Interviewer: The target is an SIS domain-containing protein from Desulfuromonas sp.

Target sequence: MIHDKVVRAAEDQKVLLNEILVTHAESFQAFARDVVKSFNNDGRLIVVGSGTLGAVANLVANLFSHRLSIDRPMLPAISLCQNAVLGTALASDGQSDQYFVRQLRTLARPEDVLLVFDDLRHDAAIREAIQFARSLECTVGNICLCTDNADGEPDYLFCFPQVSQARGIEAAVFLGSLLCELVEGELFGI

Starting minibinder sequence: MTEGERLLAEAQRRYLATAPWVIRENILYLAANPDIPDEERARRARRILRHARESQAEQERKAGRR

A model of the two together, with the target as the first chain:
């Protein structure tokens, strides 16, 4: 029984990633090129994530800021999921939906790219962030752990079939790392 | 001069003062790390030059749009 669970988890992840890449590879590469274009126009990658996916946003921003595939200068990525005090203060005011948009209003510019990790548990903070970024004409990419409509109107929607939460989180990390690999490849010729 | 050194010198001469931050930092990184193998320096410098030309063309298009 436990052996069967381990084998099924690996097989489920292989199936999920294959389906994601068959469906989204071309548009995901286009999104990566837009990130490169943003970096080459003094833009930044701004990353947000709903709930637990905020940890994935933090990880991905760190991969760009540190390195992944090659020794290189840092790339300008920031996560908006790191200010716990703002989070609890806004929650106390009944304004949790303003968490990302307040930060975006102070820093976002049209040349920036917003990367969203969304699980479609209906996070109003994510919807407000996407709507605001779109109103500035930022490019928005949404990696969505559910099969249906995204919050807001992103330029790129990478929805994938719902399996378990664990497989979904792993796929989100995979796509975030892959984005970094594609951007590094284009900027540094690997 | 090696090919990588020539291409880096071209990037410094043509783009260092005007390039967007990411491109400028990439130029400075190569200049600060002379021990990078020449094939790698050339590969990176070619990407820098392509991206810098594309960025300059984009800036000129936006300026001409007015």
């Amino acid at each position: 029984m436990i052996h069967d669970k381990v084998v099924r988890a690996a097989e489920d992840q292989k199936v999920l990633l294959n389906e994601i890449l068959v469906t989204h590879a071309e548009s995901f590469q286009a999104f990566a090129r837009d990130v490169v274009k943003s970096f080459n126009n003094d833009g930044r990658l701004i990353v947000v994530g709903s709930g637990t996916l905020g940890a994935v946003a933090n990880l991905v921003a760190n991969l760009f800021s540190h390195r992944l595939s090659i020794d290189r200068p840092m790339l300008p990525a920031i996560s908006l999921c790191q200010n716990a005090v703002l989070g609890t203060a806004l929650a106390s005011d009944g304004q949790s939906d303003q968490y990302f948009v307040r930060q975006l209003r102070t820093l976002a510019r049209p040349e920036d790219v917003l990367l969203v990790f969304d699980d479609l548990r209906h996070d109003a903070a994510i919807r407000e962030a996407i709507q605001f970024a779109r109103s500035l004409e930022c490019t928005v990419g949404n990696i969505c752990l559910c099969t249906d409509n995204a919050d807001g109107e992103p330029d790129y929607l990478f929805c994938f079939p719902q399996v378990s939460q664990a497989r979904g989180i792993e796929a989100a990390v995979f796509l975030g790392s892959l984005l970094c690999e594609l951007v590094e490849g284009e900027l540094f010729g690997i | 001069m090696t090919e990588g050194e020539r291409l880096l010198a071209e990037a410094q001469r043509r783009y260092l003062a005007t390039a967007p931050w990411v491109i400028r930092e990439n130029i400075l990184y190569l200049a600060a790390n002379p021990d990078i193998p020449d094939e790698e320096r050339a590969r990176r410098a070619r990407r820098i030059l392509r991206h810098a030309r594309e960025s300059q063309a984009e800036q000129e298009r936006k300026a001409g749009r007015r």

Designer: Every structure and binding outcome here is computed, not measured.

Interviewer: Should the binder replacements p.Tyr29Phe/p.Arg47Ile go into affinity maturation?

Designer: Yes, they are predicted to boost binding, and this becomes the working design. On the binder's second helix, Phe29 keeps tyrosine's contacts with the target loop Asp71, Arg72 and Pro73. On the third, Ile47 trades arginine's salt bridge to target Glu186 for nonpolar contact with target Leu187 and Phe188. Either replacement could explain the gain.

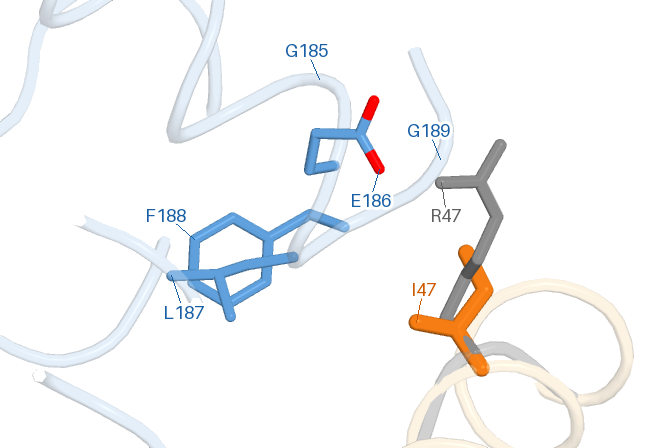
Binder p.Arg47Ile beside target Glu186, Leu187 and Phe188, with the old side chain gray, the new one orange and target residues blue. Throughout, dashed lines are the polar contacts of just the one model drawn; only those that persist from model to model count as bonds in the text.

Interviewer: Does the binder attach better after p.Ile23His/p.Phe29His?

Designer: No, it is predicted to attach far less well. Binder His23 hydrogen-bonds to target Asn40, which isoleucine simply leaned against, and His29 meets the same loop as before. The contacts don't explain the drop, though polar rings may be costlier to bury.

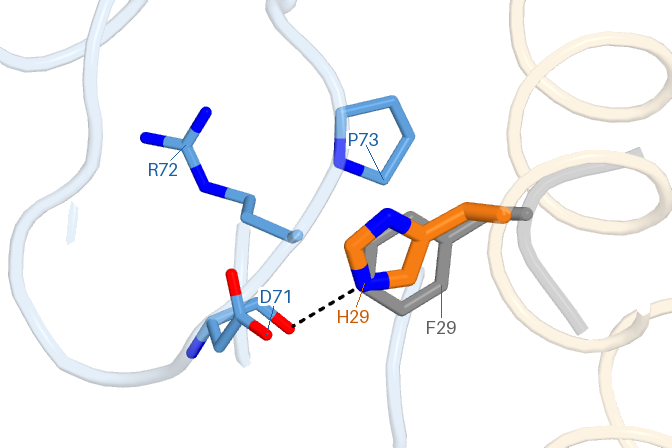
Binder p.Phe29His beside target Asp71, Arg72 and Pro73.

Interviewer: How would you categorise p.Ile23Val/p.Ile47Gly?

Designer: Strongly affinity-reducing, in the prediction. Binder Val23 only grazes target Asn40, and Gly47 has no side chain to cover target Leu187 and Phe188. Both shrink the contact surface, and glycine may also loosen the helix.

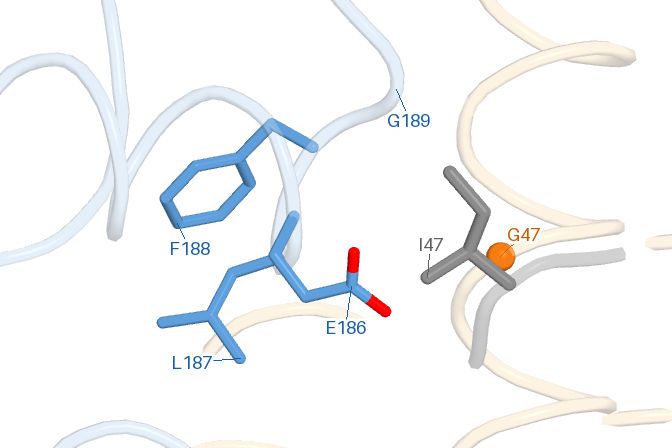
Binder p.Ile47Gly near target Leu187 and Phe188.

Interviewer: Should p.Phe29Trp/p.Glu40Thr be carried forward?

Designer: It's optional, as predicted binding is about the same, so the working design stays. Binder Trp29 meets the same three target loop residues as phenylalanine, and Thr40 gives up only a faint contact with target Ile70. The bigger ring seems tolerated here.

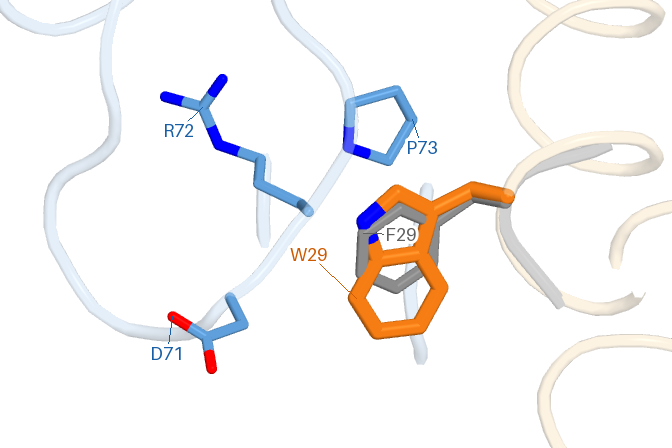
Binder p.Phe29Trp beside target Asp71, Arg72 and Pro73.

Interviewer: Is attachment better with p.Pro20Ser/p.Phe29Ala?

Designer: No, it is expected to be weaker. Binder Ser20, in the loop before the second helix, adds a hydrogen bond to the backbone of target Asn40. But Ala29 reaches only target Pro73, and binder Arg44 loses target Ile70 and Asp71. Losing the ring or proline's rigidity may outweigh the new bond.

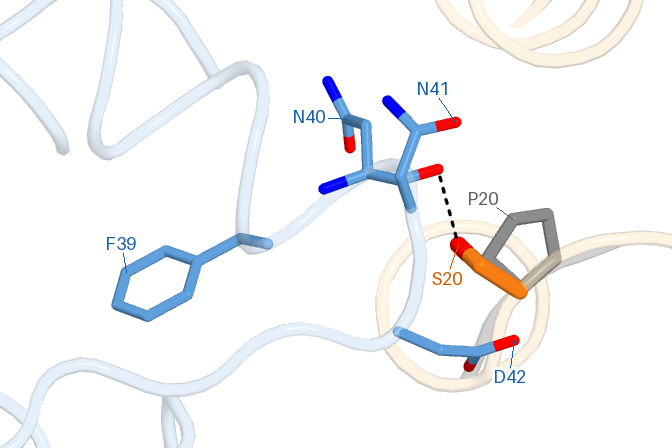
Binder p.Pro20Ser beside target Asn40, Asn41 and Asp42.

Interviewer: Which category fits p.Asn26Ile/p.His51Asp?

Designer: Sharply affinity-reducing, by prediction, with no reliable placement of the binder. Its Asn26 lay against target Phe188, while its His51 hydrogen-bonded to target Asn40 and touched Leu187. Aspartate might be repelled by nearby target Glu186, but without a trustworthy structure that is a guess.

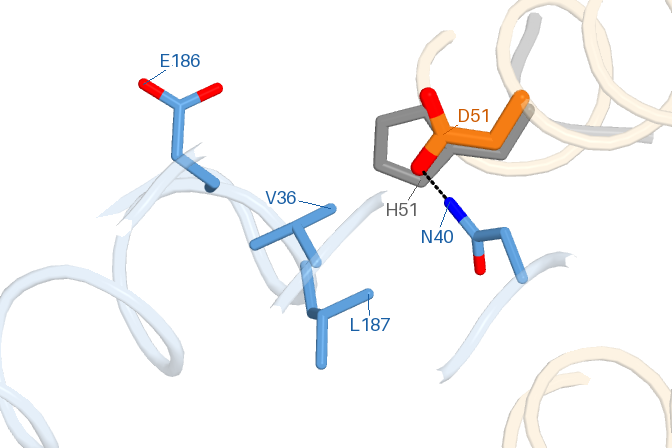
Binder p.His51Asp near target Asn40, Glu186 and Leu187.

Interviewer: Does p.Glu40Trp/p.Ile47Val belong in the next round?

Designer: No, it is predicted to undermine binding. Binder Trp40 finds no lasting partner despite its size, and Val47 merely brushes target Leu187 and Phe188. Valine is probably too short to match isoleucine's fit.

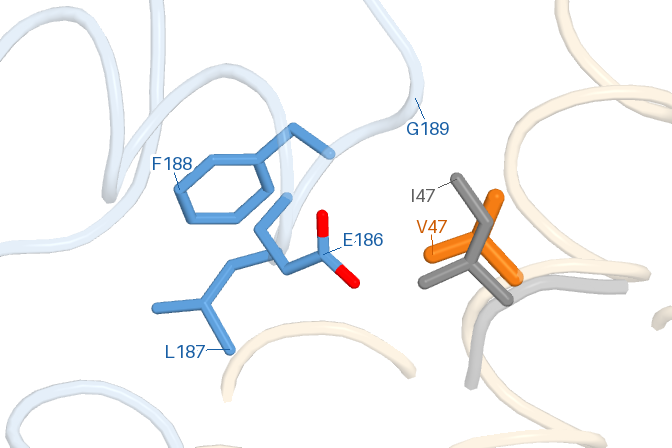
Binder p.Ile47Val near target Leu187 and Phe188.

Interviewer: Does the binder hold on better after p.Asn26Gln/p.His51Asn?

Designer: Yes, the prediction improves, making this the working design. Binder Gln26, one carbon longer, keeps target Phe188, adds Leu187 and hydrogen-bonds to Asn40, a bond that binder position 51 gives up. The binder shifts, taking Phe29 off target Asp71 and onto Phe188 and Ile190. Glutamine's reach plausibly helps, though it isn't tested alone.

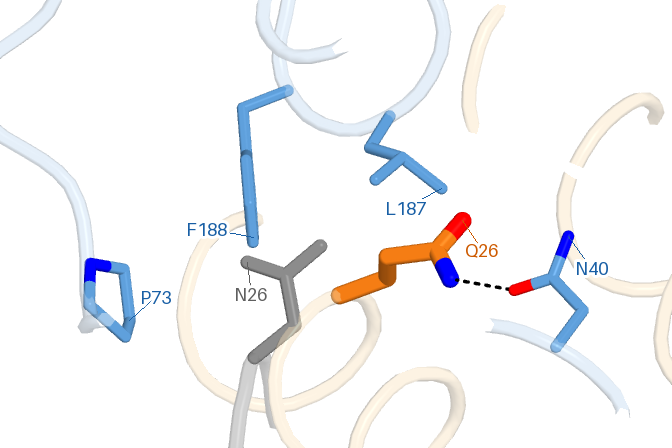
Binder p.Asn26Gln among target Asn40, Leu187 and Phe188.

Interviewer: How do you classify p.Glu25Leu/p.Phe29Trp?

Designer: Affinity-reducing, as modelled. Binder Leu25 keeps target Pro73 but loses Phe188. Trp29 hydrogen-bonds to the backbone of target Asp71 but leaves Ile190, and binder Arg44 loses backbone bonds to target Gly185 and Glu186. Tryptophan seemed harmless earlier, so it may suit the shifted arrangement less, or leucine may be responsible.

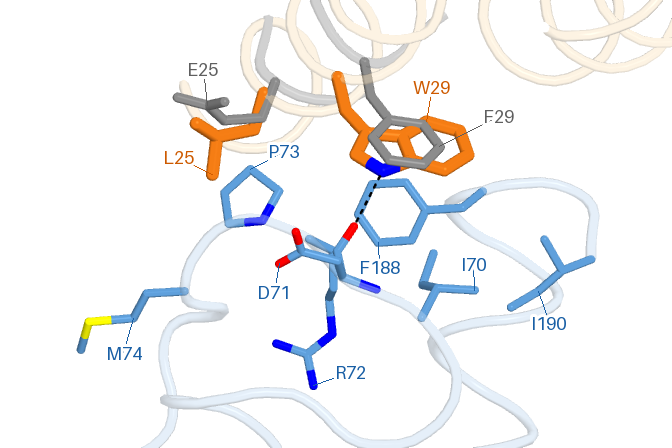
Binder p.Glu25Leu/p.Phe29Trp beside target Asp71, Pro73, Phe188 and Ile190.

Interviewer: Should maturation include p.Pro20Ser/p.Arg50Ile?

Designer: No, predicted binding falls. Binder Ser20 again bonds to the backbone of target Asn40, but loses proline's contact with target Asp42. Ile50 drops arginine's faint contact with target Glu186. Both trials with serine fare worse, which hints that proline's stiffness matters, though each includes another replacement.

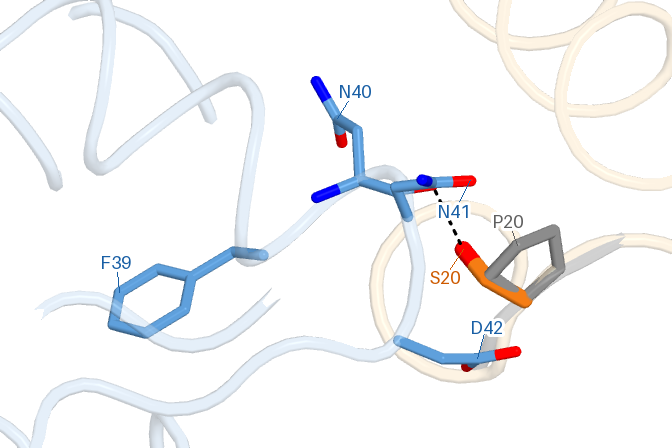
Binder p.Pro20Ser beside target Asn40 and Asp42.

Interviewer: Does p.Glu25Arg/p.Ile47Asn tighten attachment?

Designer: No, the modelled attachment is much weaker. Binder Arg25 loses target Phe188, while Asn47, replacing an isoleucine that now only skims target Glu186, picks it up. The binder moves, and its Gln26 loses target Asn40 and Leu187. That undoes contacts from the last improvement and may explain the fall.

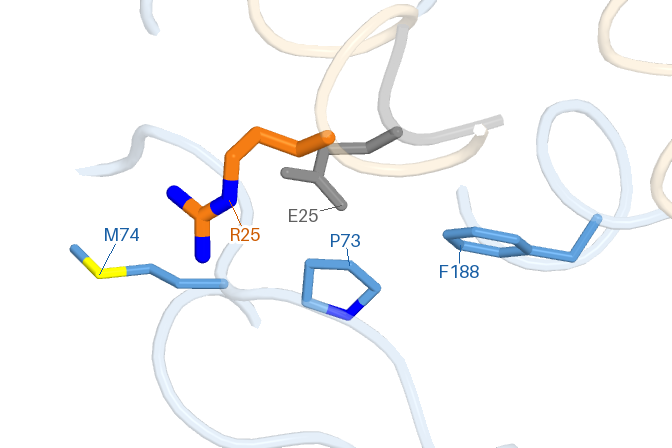
Binder p.Glu25Arg near target Pro73 and Phe188.

Interviewer: What category does p.Gln26Val/p.Phe29Asp fall into?

Designer: Heavily affinity-reducing, as computed. Binder Val26 cannot make the hydrogen bond to target Asn40 and retains only Phe188. Asp29 keeps target Pro73 but loses Arg72, Phe188 and Ile190. A small charged group is probably a poor cover for this largely nonpolar patch.

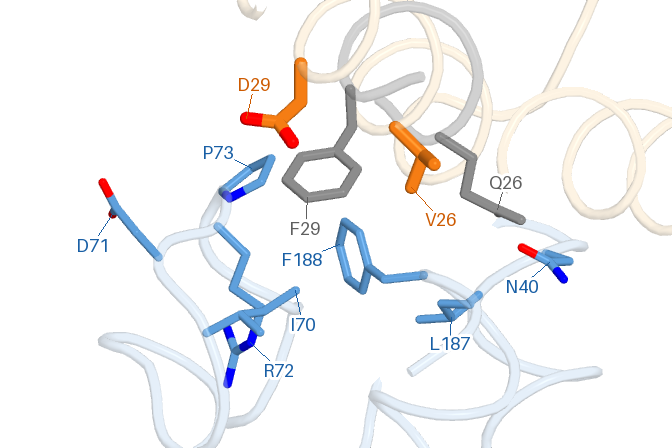
Binder p.Gln26Val/p.Phe29Asp near target Asn40, Pro73 and Phe188.

Interviewer: Is p.Val22Pro/p.Glu25Asp worth taking forward?

Designer: No, predicted binding suffers badly, and the binder has no dependable position. Its Val22 nestled against target Phe39, Pro76 and Leu187, and its Glu25 lay along target Pro73 and Phe188. Proline could distort the start of the helix, and aspartate may fall short, but neither effect can be confirmed.

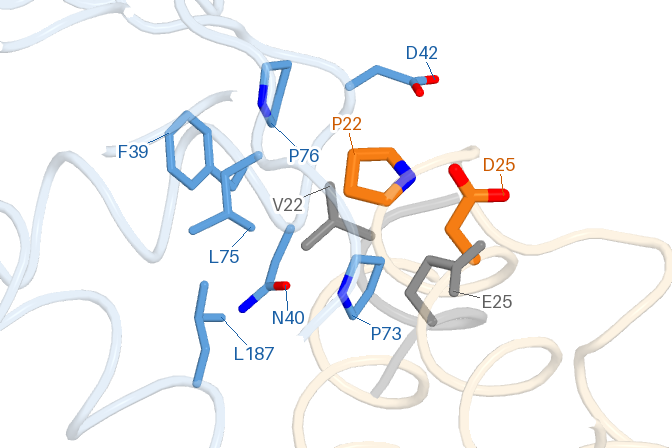
Binder p.Val22Pro/p.Glu25Asp near target Phe39, Pro73, Pro76 and Leu187.

Interviewer: Does the binder attach better with p.Phe29Met/p.Ile47Leu?

Designer: No, less well, according to the prediction. Binder Met29 keeps target Arg72 and Phe188 but loses Pro73 and Ile190, while Leu47 stays as marginal as isoleucine beside target Glu186. A flexible chain seems to span this patch less well than a flat ring.

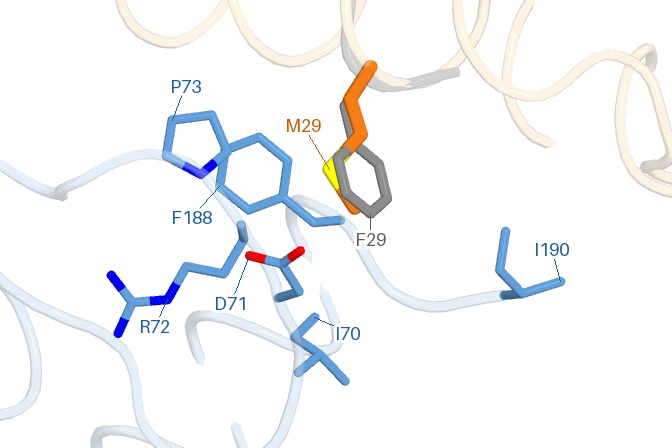
Binder p.Phe29Met near target Arg72, Pro73, Phe188 and Ile190.

Interviewer: How would you categorise p.Gln26Phe/p.Phe29Tyr?

Designer: The prediction is strongly affinity-reducing. Binder Phe26 touches target Pro73 and Phe188 but gives up Leu187 and the bond to Asn40. Tyr29 hydrogen-bonds to target Asp71 and leaves Phe188 and Ile190. Extra bulk and a new bond apparently cannot replace those contacts.

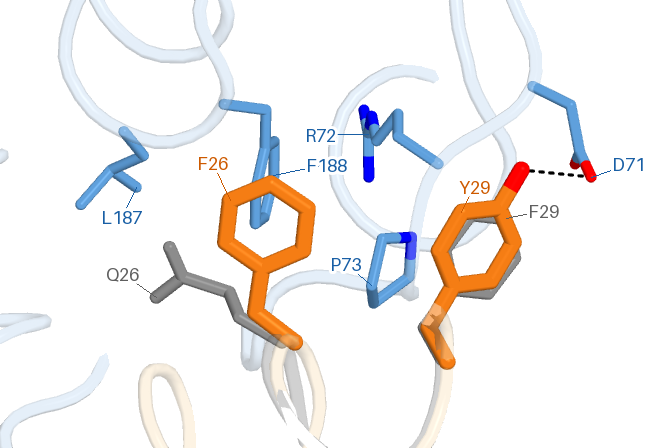
Binder p.Gln26Phe/p.Phe29Tyr near target Asp71, Pro73 and Phe188, with the old binder laid onto the new pose.

Interviewer: Should p.Glu40Lys/p.Ile47Arg enter the next round?

Designer: Yes, predicted binding rises, and this is now the working design. Binder Lys40 rests against target Ile190, which glutamate hardly reached, and Arg47 restores the original salt bridge to target Glu186. Isoleucine had lost its nonpolar partners since the shift, so a long positive side chain probably suits the spot better now. Lysine may share the credit.

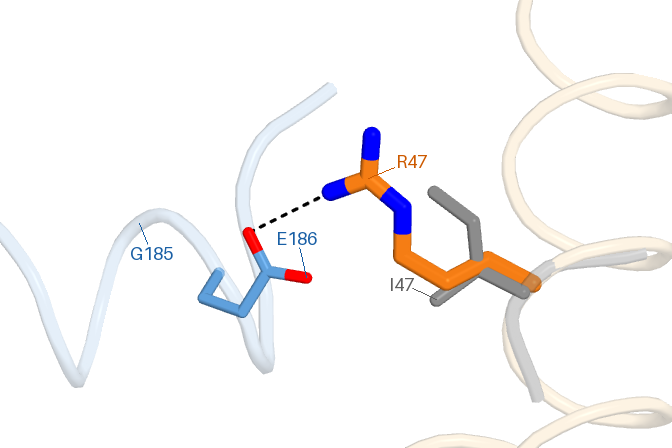
Binder p.Ile47Arg beside target Gly185 and Glu186.

Interviewer: Is attachment better after p.Asn51His/p.Gln59Arg?

Designer: Yes, it is predicted to be stronger, and the working design takes both. Binder His51 lies against target Asn40 and Glu186 and hydrogen-bonds to the latter, where asparagine only grazed Asn40. Binder Arg50 also regains its salt bridge to Glu186. Arg59 scarcely meets target Asn41, so histidine is the likelier, though unproven, cause.

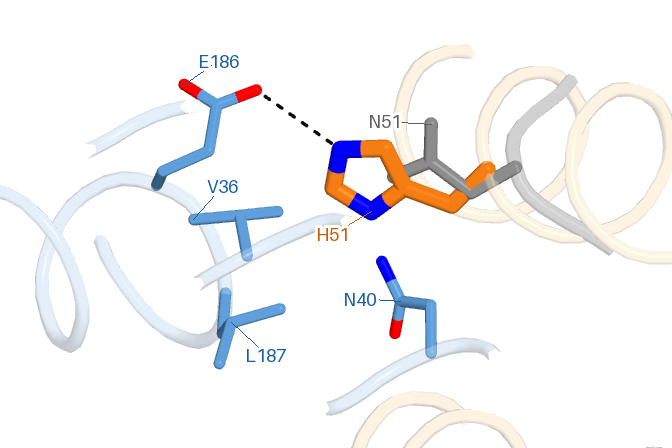
Binder p.Asn51His beside target Asn40 and Glu186.

Interviewer: Which category fits p.Arg44Glu/p.Arg65Tyr?

Designer: Severely affinity-reducing, in the prediction. Binder Arg44 hydrogen-bonded to the backbone of target Gly185, Glu186, Leu187 and Gly189, around a helix end where carbonyl oxygens typically welcome positive charge. Glutamate cannot donate those bonds and loses contact. The binder shifts, and its Phe29 leaves target Arg72, Pro73 and Ile190. Arg65 was only faintly near target Glu137, so losing Arg44 probably matters more.

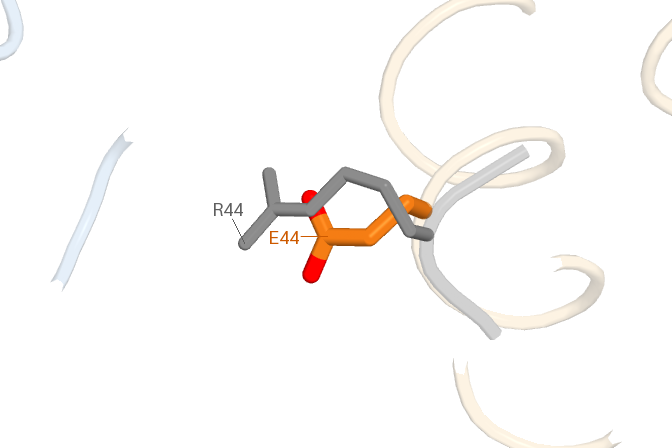
Binder p.Arg44Glu, with the old binder laid onto the new pose and no target residue close enough to be drawn.

Interviewer: Which design is best overall?

Designer: The working design after p.Asn51His/p.Gln59Arg, with a confidently modelled interface and far better predicted binding than the start. Positions 47 and 51 are back to their original residues, leaving p.Asn26Gln/p.Tyr29Phe/p.Glu40Lys/p.Gln59Arg.

Final sequence: MTEGERLLAEAQRRYLATAPWVIREQILFLAANPDIPDEKRARRARRILRHARESQAERERKAGRR

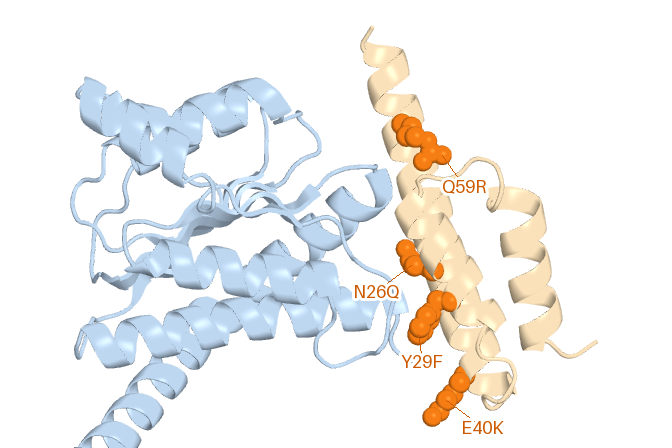
The whole final complex, with the target pale blue, the binder pale orange and side chains that differ from the start as orange spheres.

Interviewer: What does this target want from a binder?

Designer: The predictions favor a close, mostly nonpolar fit along the binder's second helix. Val22 meets target Phe39, Pro76 and Leu187, Ile23 rests on target Asn40, and Phe29 spans target Arg72, Pro73, Phe188 and Ile190. Gln26 supplies an amide long enough to reach Asn40, with Pro20 and Glu25 lining the edges.

On the third helix, they favor hydrogen-bond donors and positive charge: Arg44 for the backbone at the target's final helix end, Arg47, Arg50 and His51 around target Glu186, and Lys40 alongside target Ile190.

Because replacements come in pairs, individual blame is uncertain. Still, the predictions argue against acidic residues at binder positions 29, 44 and 51, small or flexible substitutes for Phe29, proline at 22, glycine at 47, and trading Gln26 for a hydrophobic residue. They do not favor a new hydrogen bond that comes at the cost of established nonpolar contacts.